Designing a minibinder for the flagellar chaperone FliS

A binder for a helical surface that mixes nonpolar and charged side chains has to cover the greasy parts while leaving the charges access to water or a polar partner. That is the problem posed by FliS, a flagellar secretion chaperone from an unclassified Oleiphilus. All structures and binding effects described here are computed, not measured in a laboratory.

The target sequence is MKALNQYAAVNTQTSVVDVDRHKLIQLLYDGALDRINTAKARIQAKDYEAKNKLISKTIDILAGLRSFIDDSQSSELAENLTQLYTYCENRLLEANMKNDIAILEEVASHIHTVRDGWVGIRNEVLEKDLV

The starting binder, a chain of 77 residues, is MKSRKEELFELIEEMIKNPEKEDEVLPALYRFVEGIKKGEEDSEEVIEELRERAEKLKEAGYKGIASFIFAILQVIS

A model of the two together, with the target as the first chain:
Amino acid sequence: MKALNQYAAVNTQTSVVDVDRHKLIQLLYDGALDRINTAKARIQAKDYEAKNKLISKTIDILAGLRSFIDDSQSSELAENLTQLYTYCENRLLEANMKNDIAILEEVASHIHTVRDGWVGIRNEVLEKDLV
Amino acid sequence: MKSRKEELFELIEEMIKNPEKEDEVLPALYRFVEGIKKGEEDSEEVIEELRERAEKLKEAGYKGIASFIFAILQVIS
Repeated sequence: MKALNQYAAVNTQTSVVDVDRHKLIQLLYDGALDRINTAKARIQAKDYEAKNKLISKTIDILAGLRSFIDDSQSSELAENLTQLYTYCENRLLEANMKNDIAILEEVASHIHTVRDGWVGIRNEVLEKDLV
Repeated sequence: MKSRKEELFELIEEMIKNPEKEDEVLPALYRFVEGIKKGEEDSEEVIEELRERAEKLKEAGYKGIASFIFAILQVIS
């Protein structure tokens, strides 16, 4: 809940001006989740080459999301998101080395939480209510 | 009227000389991605052309927007 409220404040600042940026960021969240889920299946199939490529793509997606954070508009939410993305990138490196599906599921749960908050903020801006 | 590819690529070239053009690049990027998803553009060749332009942005010091474009490329490729 606290992360969602902080996330709403940052997105209210940015989403009023750039609806297309909001959609691009949602596309990146969905792309990361899809690749994580596919990587789990590739581990189960022992297709480690495909899994490595999918996890690498996911890391690149998170790095791109991190580039969205504008240091000139620094806030507690921007710092928390930067830390979350950095954490997830490091967890994905570990999951890749260990073929650890549980770590992939942990990262997916974090991305789901941020994605849901991101989508909810857009709806709130349009409806002017958070709840 | 310019194609979605032409509009995006021209804005990227202009952005190298004028960083404030970044605000115009992102909407153009979204329209380009929508064209790819609808099958209105040959995705493989134009995706590689976009990758090359993102590399030029990175080399010119626009690492943030270049990383964002690379992330988009991971999703649409």

The binder docks through two helices. In helix 2, L26, L29 and Y30 lie around target R21 and L24. In helix 4, F68, A71, I72 and V75 meet a patch formed by target L24, I25, L27, L28 and I61. Each candidate is made from the running best, initially the starting binder, and compared with it.

With A71H+Q74D introduced, the predicted affinity for the target falls. Binder A71 sits against target L28 and I61, and Q74 against target D60 and I61. The candidate has no reliable docked structure, so explanations are tentative: histidine may crowd the alanine's site, and aspartate may repel target D60.

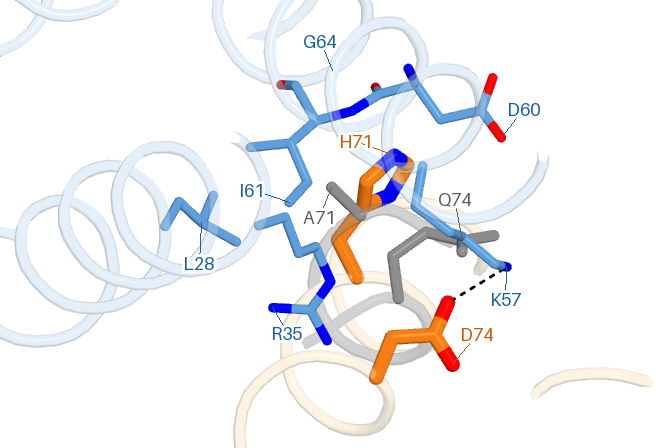
A71H+Q74D near target L28, R35, D60 and I61, with old side chains in gray, new ones in orange and target residues in blue. The close-ups each come from a single predicted structure, whose polar contacts are dashed; the discussion ignores those that don't recur across predictions.

The pair L26M+Q74W strongly disfavors binding in the prediction. Binder L26 rests on target R21, and methionine is a conservative replacement, whereas tryptophan adds considerable bulk beside target D60 and I61. The tryptophan is the likelier cause, though the complex is too uncertain to show it.

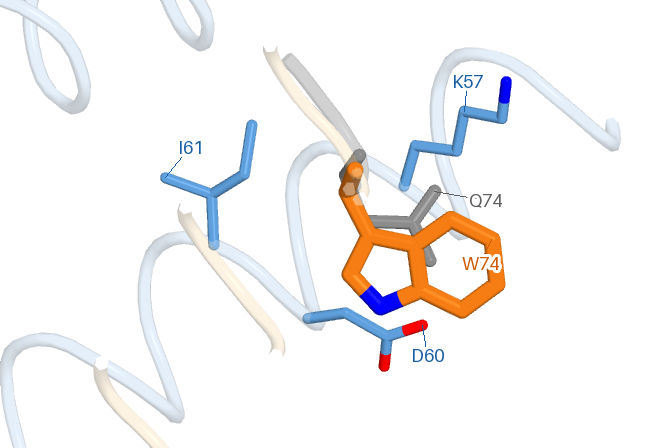
Q74W beside target K57, D60 and I61.

Swapping in E22Q+P27A+I65M is expected to give a stronger binder. Q22 and M65, at positions that had no steady contact, now graze target F68, and M65 also reaches target D71. A27 brushes target V17 and D20, where proline leaned on D20. Such light contacts explain little, although removing a proline may steady helix 2. All three mutations enter the running best.

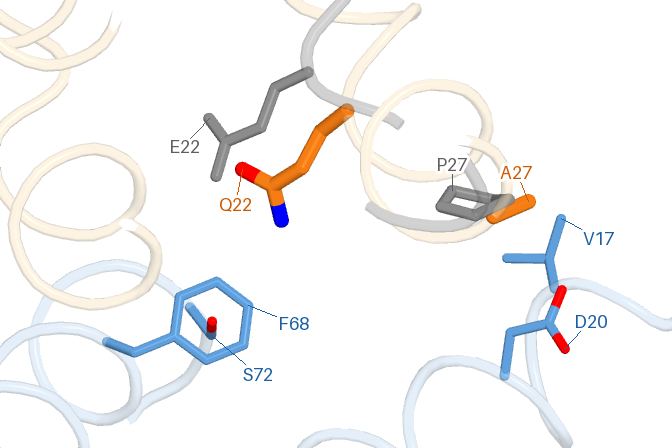
P27A and E22Q with target V17, D20 and F68.

The L26W+L29M variant shows essentially unchanged predicted binding. W26 keeps the leucine's contacts with target R21 and F68 and adds L24, while M29 stays on target L24. Elsewhere, binder S77 gains hydrogen bonding to target K57, but binder I72 leaves target L24. The gains and losses may cancel, and the running best stands.

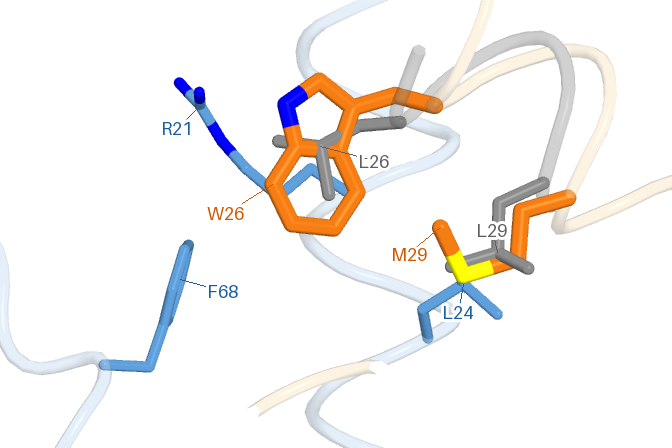
L26W+L29M around target R21, L24 and F68.

If the binder takes on L29F+F68S, its predicted engagement with the target is severely impaired. F29 still meets target L24, but serine at 68 gives up the ring's contacts with target L24, I25 and L28, retaining only target F68. Binder A71 also loses target L28 and I61, and V75 loses target L27. This suggests that a large nonpolar residue at 68 helps seat the whole helix.

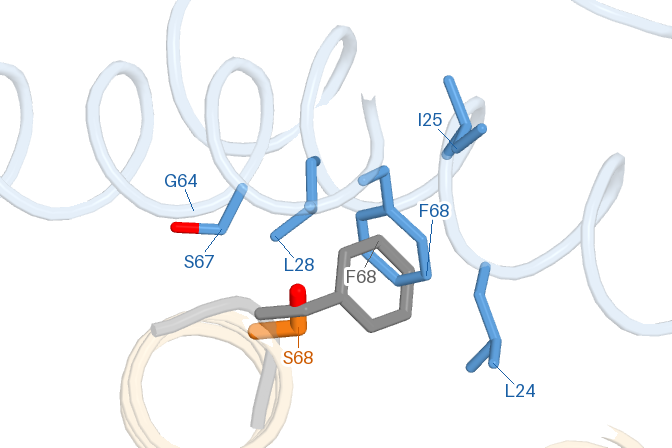
F68S facing target L24, I25, L28 and F68.

The predicted affinity conferred by A71Q+V75I trails that of the running best by a wide margin. I75 keeps the valine's packing and adds target G31, but the backbone hydrogen bond to target R35 disappears. Q71 trades target L28 for D60 while remaining on I61. Both side chains are larger than before, and either may disturb a close fit.

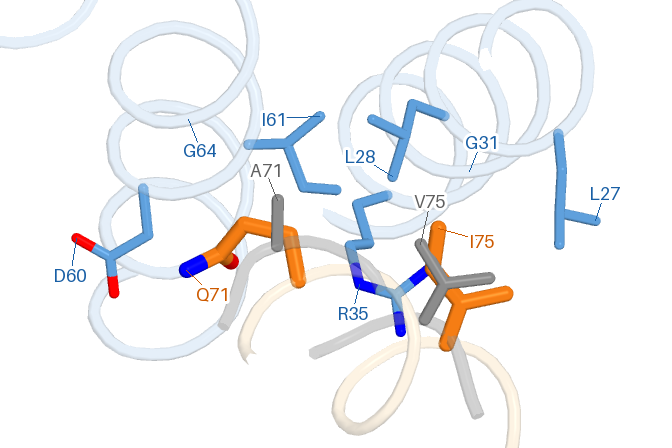
V75I and A71Q among target L27, L28, G31, R35, D60 and I61.

With Y30R+A71S+Q74F introduced, modelled affinity drops sharply, and no dependable complex emerges. Binder Y30 normally lies across target D20, K23 and L24. Arginine removes that ring and brings a positive charge near the target's lysine, while serine puts a hydroxyl by target L28 and phenylalanine adds bulk by D60. Their effects cannot be separated.

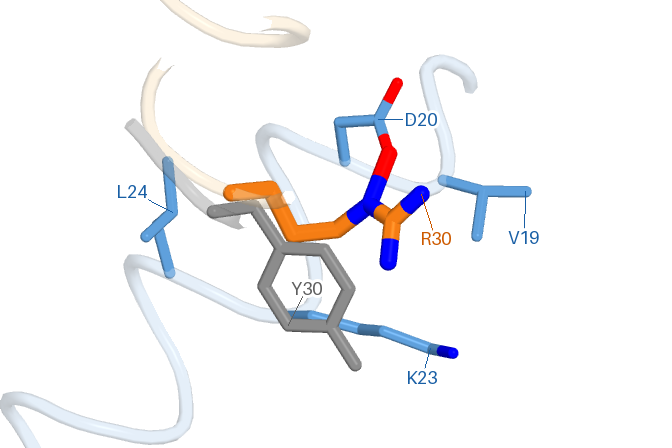
Y30R near target D20, K23 and L24.

The combination A27F+K63R+M65R weighs heavily against predicted binding. The original residues make only glancing contacts: A27 with target V17 and D20, K63 with target D71, and M65 with target F68 and D71. The new arrangement is unresolved, but a lightly touching position need not have room for a ring or a charge.

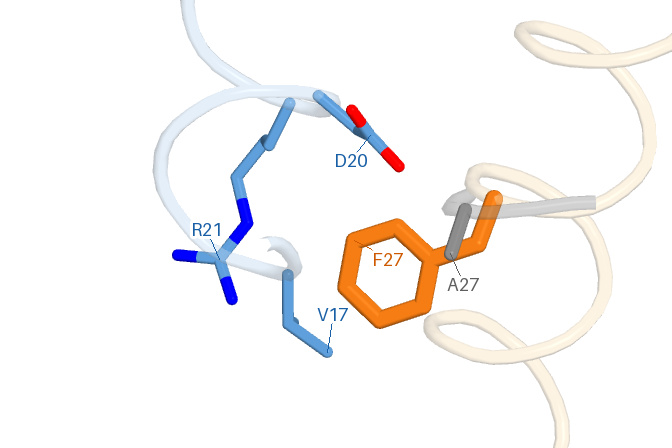
A27F beside target V17, D20 and R21.

Swapping in Q22A+L26Q+G64V is predicted to leave a much weaker binder. A22 loses touch with target F68, and Q26 presents a polar amide to target R21 and F68, where leucine offered hydrocarbon. V64 presses on target F68 and D71, replacing the glycine's backbone hydrogen bond to D71. Binder V75 also slips off target L27, so the fit may be disturbed along helix 4.

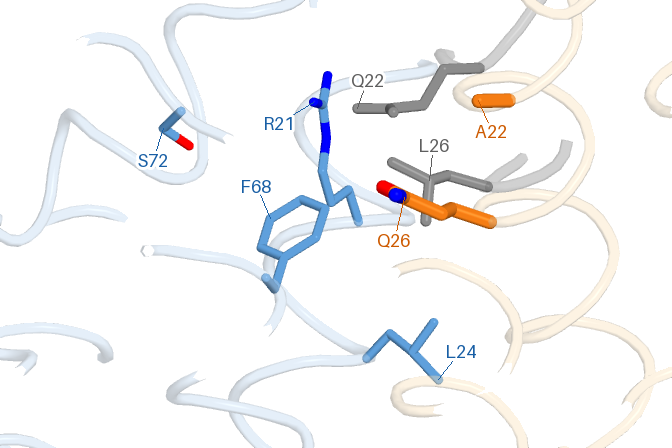
L26Q and Q22A with target R21, L24 and F68.

The Q22H+V33I+S67T variant shows reduced binding in the model. H22 skims target F68 as glutamine did, I33 settles more firmly on target L27, and T67 lies against target A63 and S67. Binder L26 gains target L24 while I72 loses it. These contacts do not clearly account for the decline.

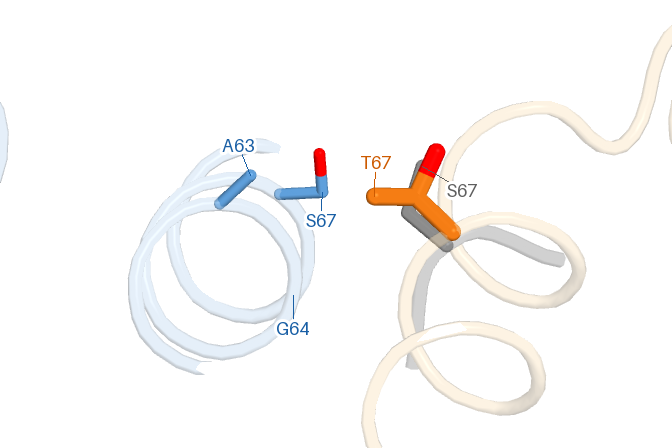
S67T opposite target A63, G64 and S67.

If the binder takes on L26A+A71V, its engagement will likely be greatly impaired. No trustworthy docking is found. Alanine at 26 is probably too short to cover target R21 and F68, while branched valine at 71 may be too wide beside target L28 and I61. Either could be responsible.

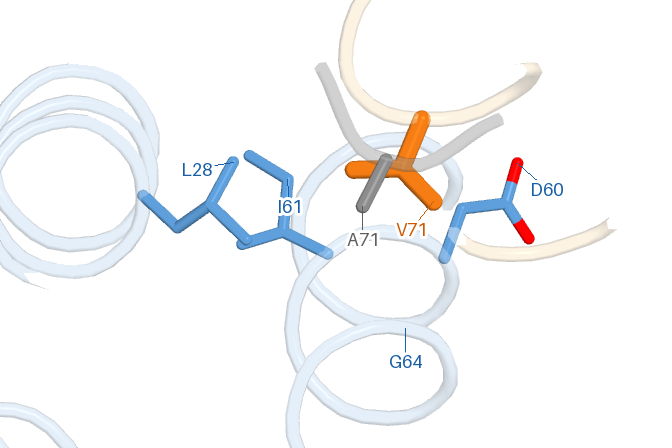
A71V near target L28, D60, I61 and G64.

The affinity expected from I72R+Q74E falls far below that of the running best. Binder I72 contacts target L24 and L28, a poor setting for arginine's charge, and glutamate at 74 would approach target D60. Both are plausible penalties, although the binding mode is uncertain.

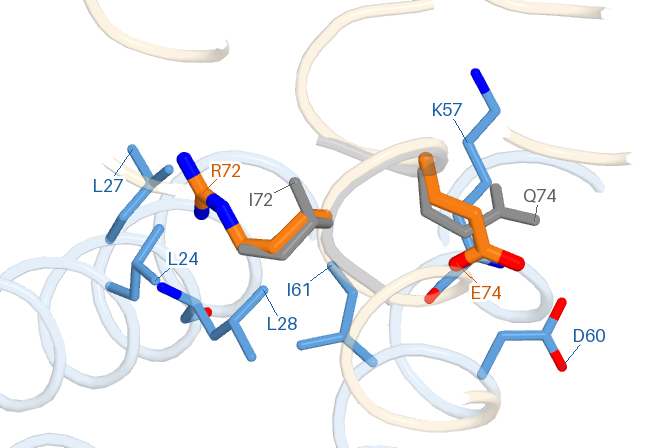
I72R+Q74E laid onto the earlier design's pose, with target L24, L28, K57 and D60.

With Q22W+L26W introduced, computed affinity holds roughly steady. W22 finds no lasting partner, while W26 spreads over target V17, R21, L24 and F68. Position 26 again accommodates tryptophan without a net benefit, and neither mutation is kept.

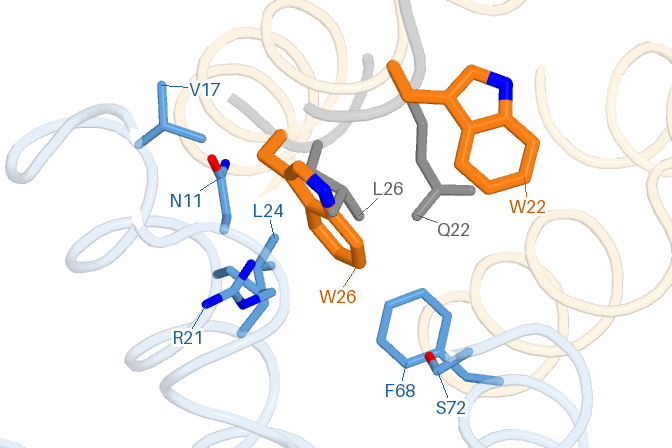
L26W and Q22W with target V17, R21, L24 and F68.

The set Y30D+Y62R+Q74K strongly disfavors modelled binding and leaves the docking unsettled. Aspartate replaces the ring at 30 with a negative charge near target D20, and arginine replaces a loop tyrosine that only grazes target D71. Lysine at 74 could pair with target D60, but it would also be near target K57.

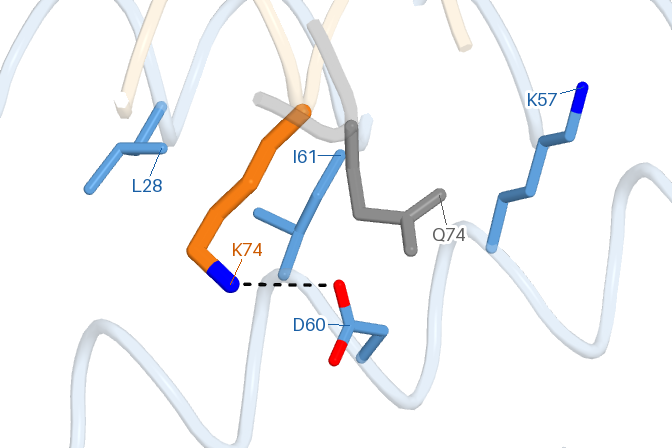
Q74K near target K57, D60 and I61.

Swapping in D23N+S67H yields a stronger binder in the prediction. Binder D23 formed a salt bridge with target R21 at the start, but in the running best it simply rests on target V17, as N23 does now. A neutral amide may suit that neighbor better. H67 makes fuller contact with target S67 than serine did. Either may contribute, and both are carried forward.

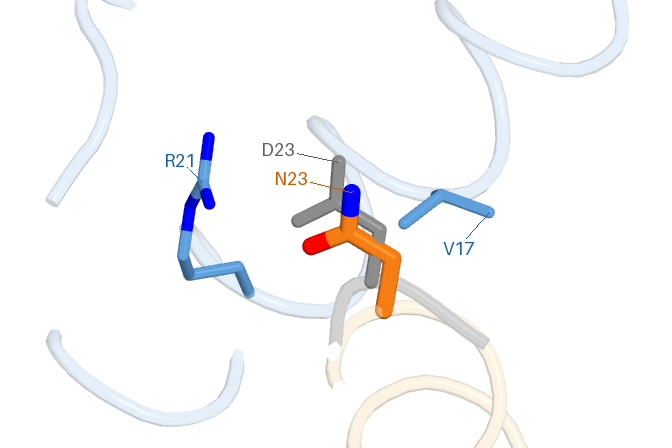
D23N beside target V17 and R21.

The H67G+F68M variant shows improved predicted binding. M68 retains the phenylalanine's contacts with target L24, I25, L28 and F68 and also reaches L65, perhaps because a flexible chain fits where a ring cannot. G67 only brushes target G64 and S67. Binder Q22, N23 and A27 now nestle against target F68, R21 and V17 respectively, though V75 loses target L28. The pair may let the helices settle closer, and it joins the running best.

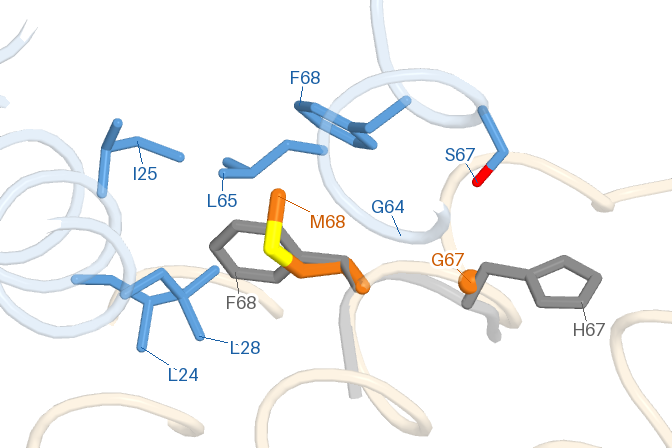
F68M and H67G with target L24, I25, L28, L65, S67 and F68.

If the binder takes on K37L+Q74A, its engagement will likely be preserved. L37, like the lysine, hardly reaches target L27. A74 loses target D60 but keeps K57, I61 and the backbone hydrogen bond to R35. The glutamine side chain thus seems dispensable, so earlier losses involving 74 may reflect added bulk, charge or the accompanying mutations. The running best is unchanged.

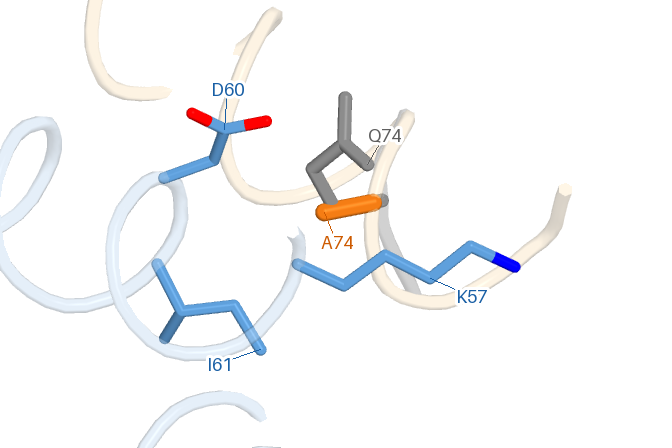
Q74A beside target K57, D60 and I61.

The predicted affinity conferred by A71M+V75K lags far behind that of the running best. No convincing complex forms in the model. Methionine may overfill the space by target L28 and I61, and lysine would bring a charge to target L27 and I61, close to the positive R35.

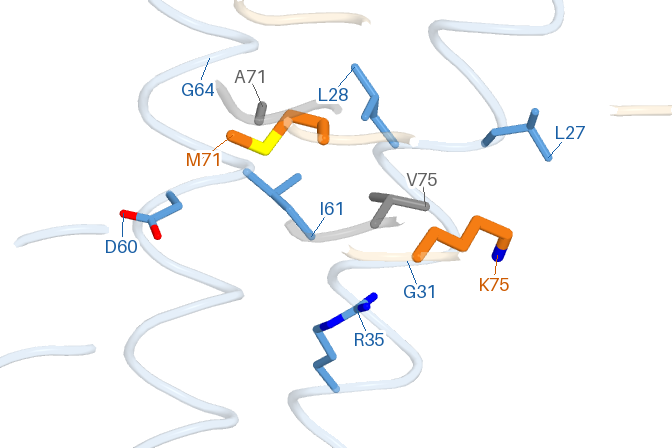
A71M+V75K among target L27, L28, R35 and I61.

With N23R+Y30H introduced, predicted affinity stays about level. R23 exchanges a hydrogen bond to target R21 for a salt bridge with target D18. H30 stays on target D20, K23 and L24 and hydrogen bonds to D20, but loses L27. Binder R31 loses its salt bridge to target D20, and Q22 and A27 lose their packing. The exchanges appear to balance, and neither mutation is adopted.

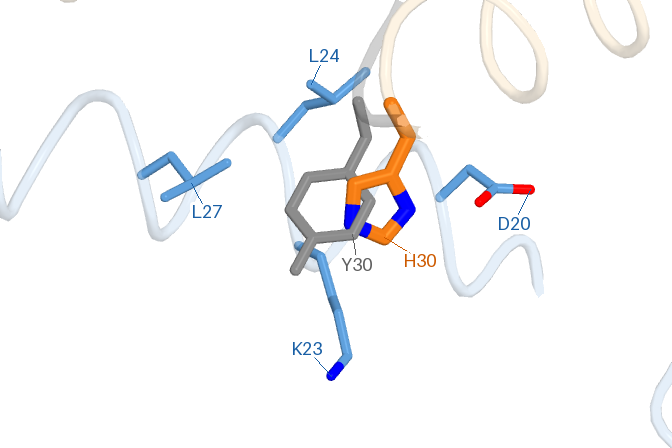
Y30H with target D20, K23, L24 and L27.

The best design overall carries E22Q+D23N+P27A+I65M+S67G+F68M. It has a confidently modelled interface and is predicted to bind far better than the starting binder.

Its sequence is MKSRKEELFELIEEMIKNPEKQNEVLAALYRFVEGIKKGEEDSEEVIEELRERAEKLKEAGYKGMAGMIFAILQVIS

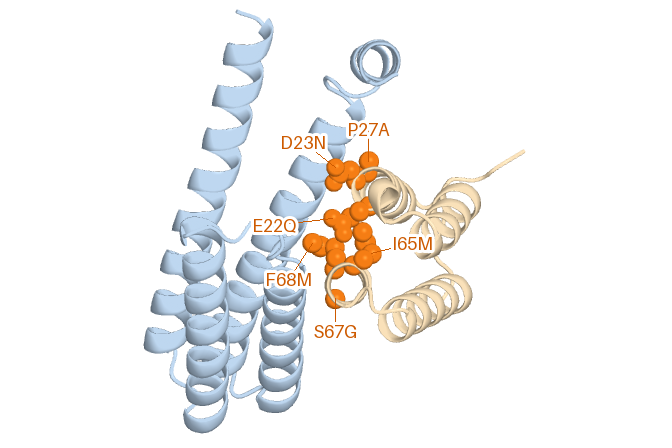
The final complex, with the target pale blue, the binder pale orange and side chains that differ from the start as orange spheres.

The predictions favor a binder that covers the target's nonpolar patch with closely fitted side chains, although no mutation here is tested alone. On binder helix 4, position 68 calls for a sizeable hydrophobic residue, with methionine in the best design, supported by I72 and V75. Alanine is favored at 71, since every candidate that replaces it fares worse. Position 74 accepts glutamine or alanine, with a backbone hydrogen bond to target R35.

On binder helix 2, the predictions favor leucine or tryptophan at 26, leucine or methionine at 29, and a ring such as tyrosine or histidine at 30. Around the edge, the best design has neutral amides at 22 and 23, alanine at 27 and glycine at 67. They argue against charges at 72 and 75, bulky or charged residues at 74, and small or polar residues at 26 and 68. Extra contacts alone do not ensure a predicted gain on this surface.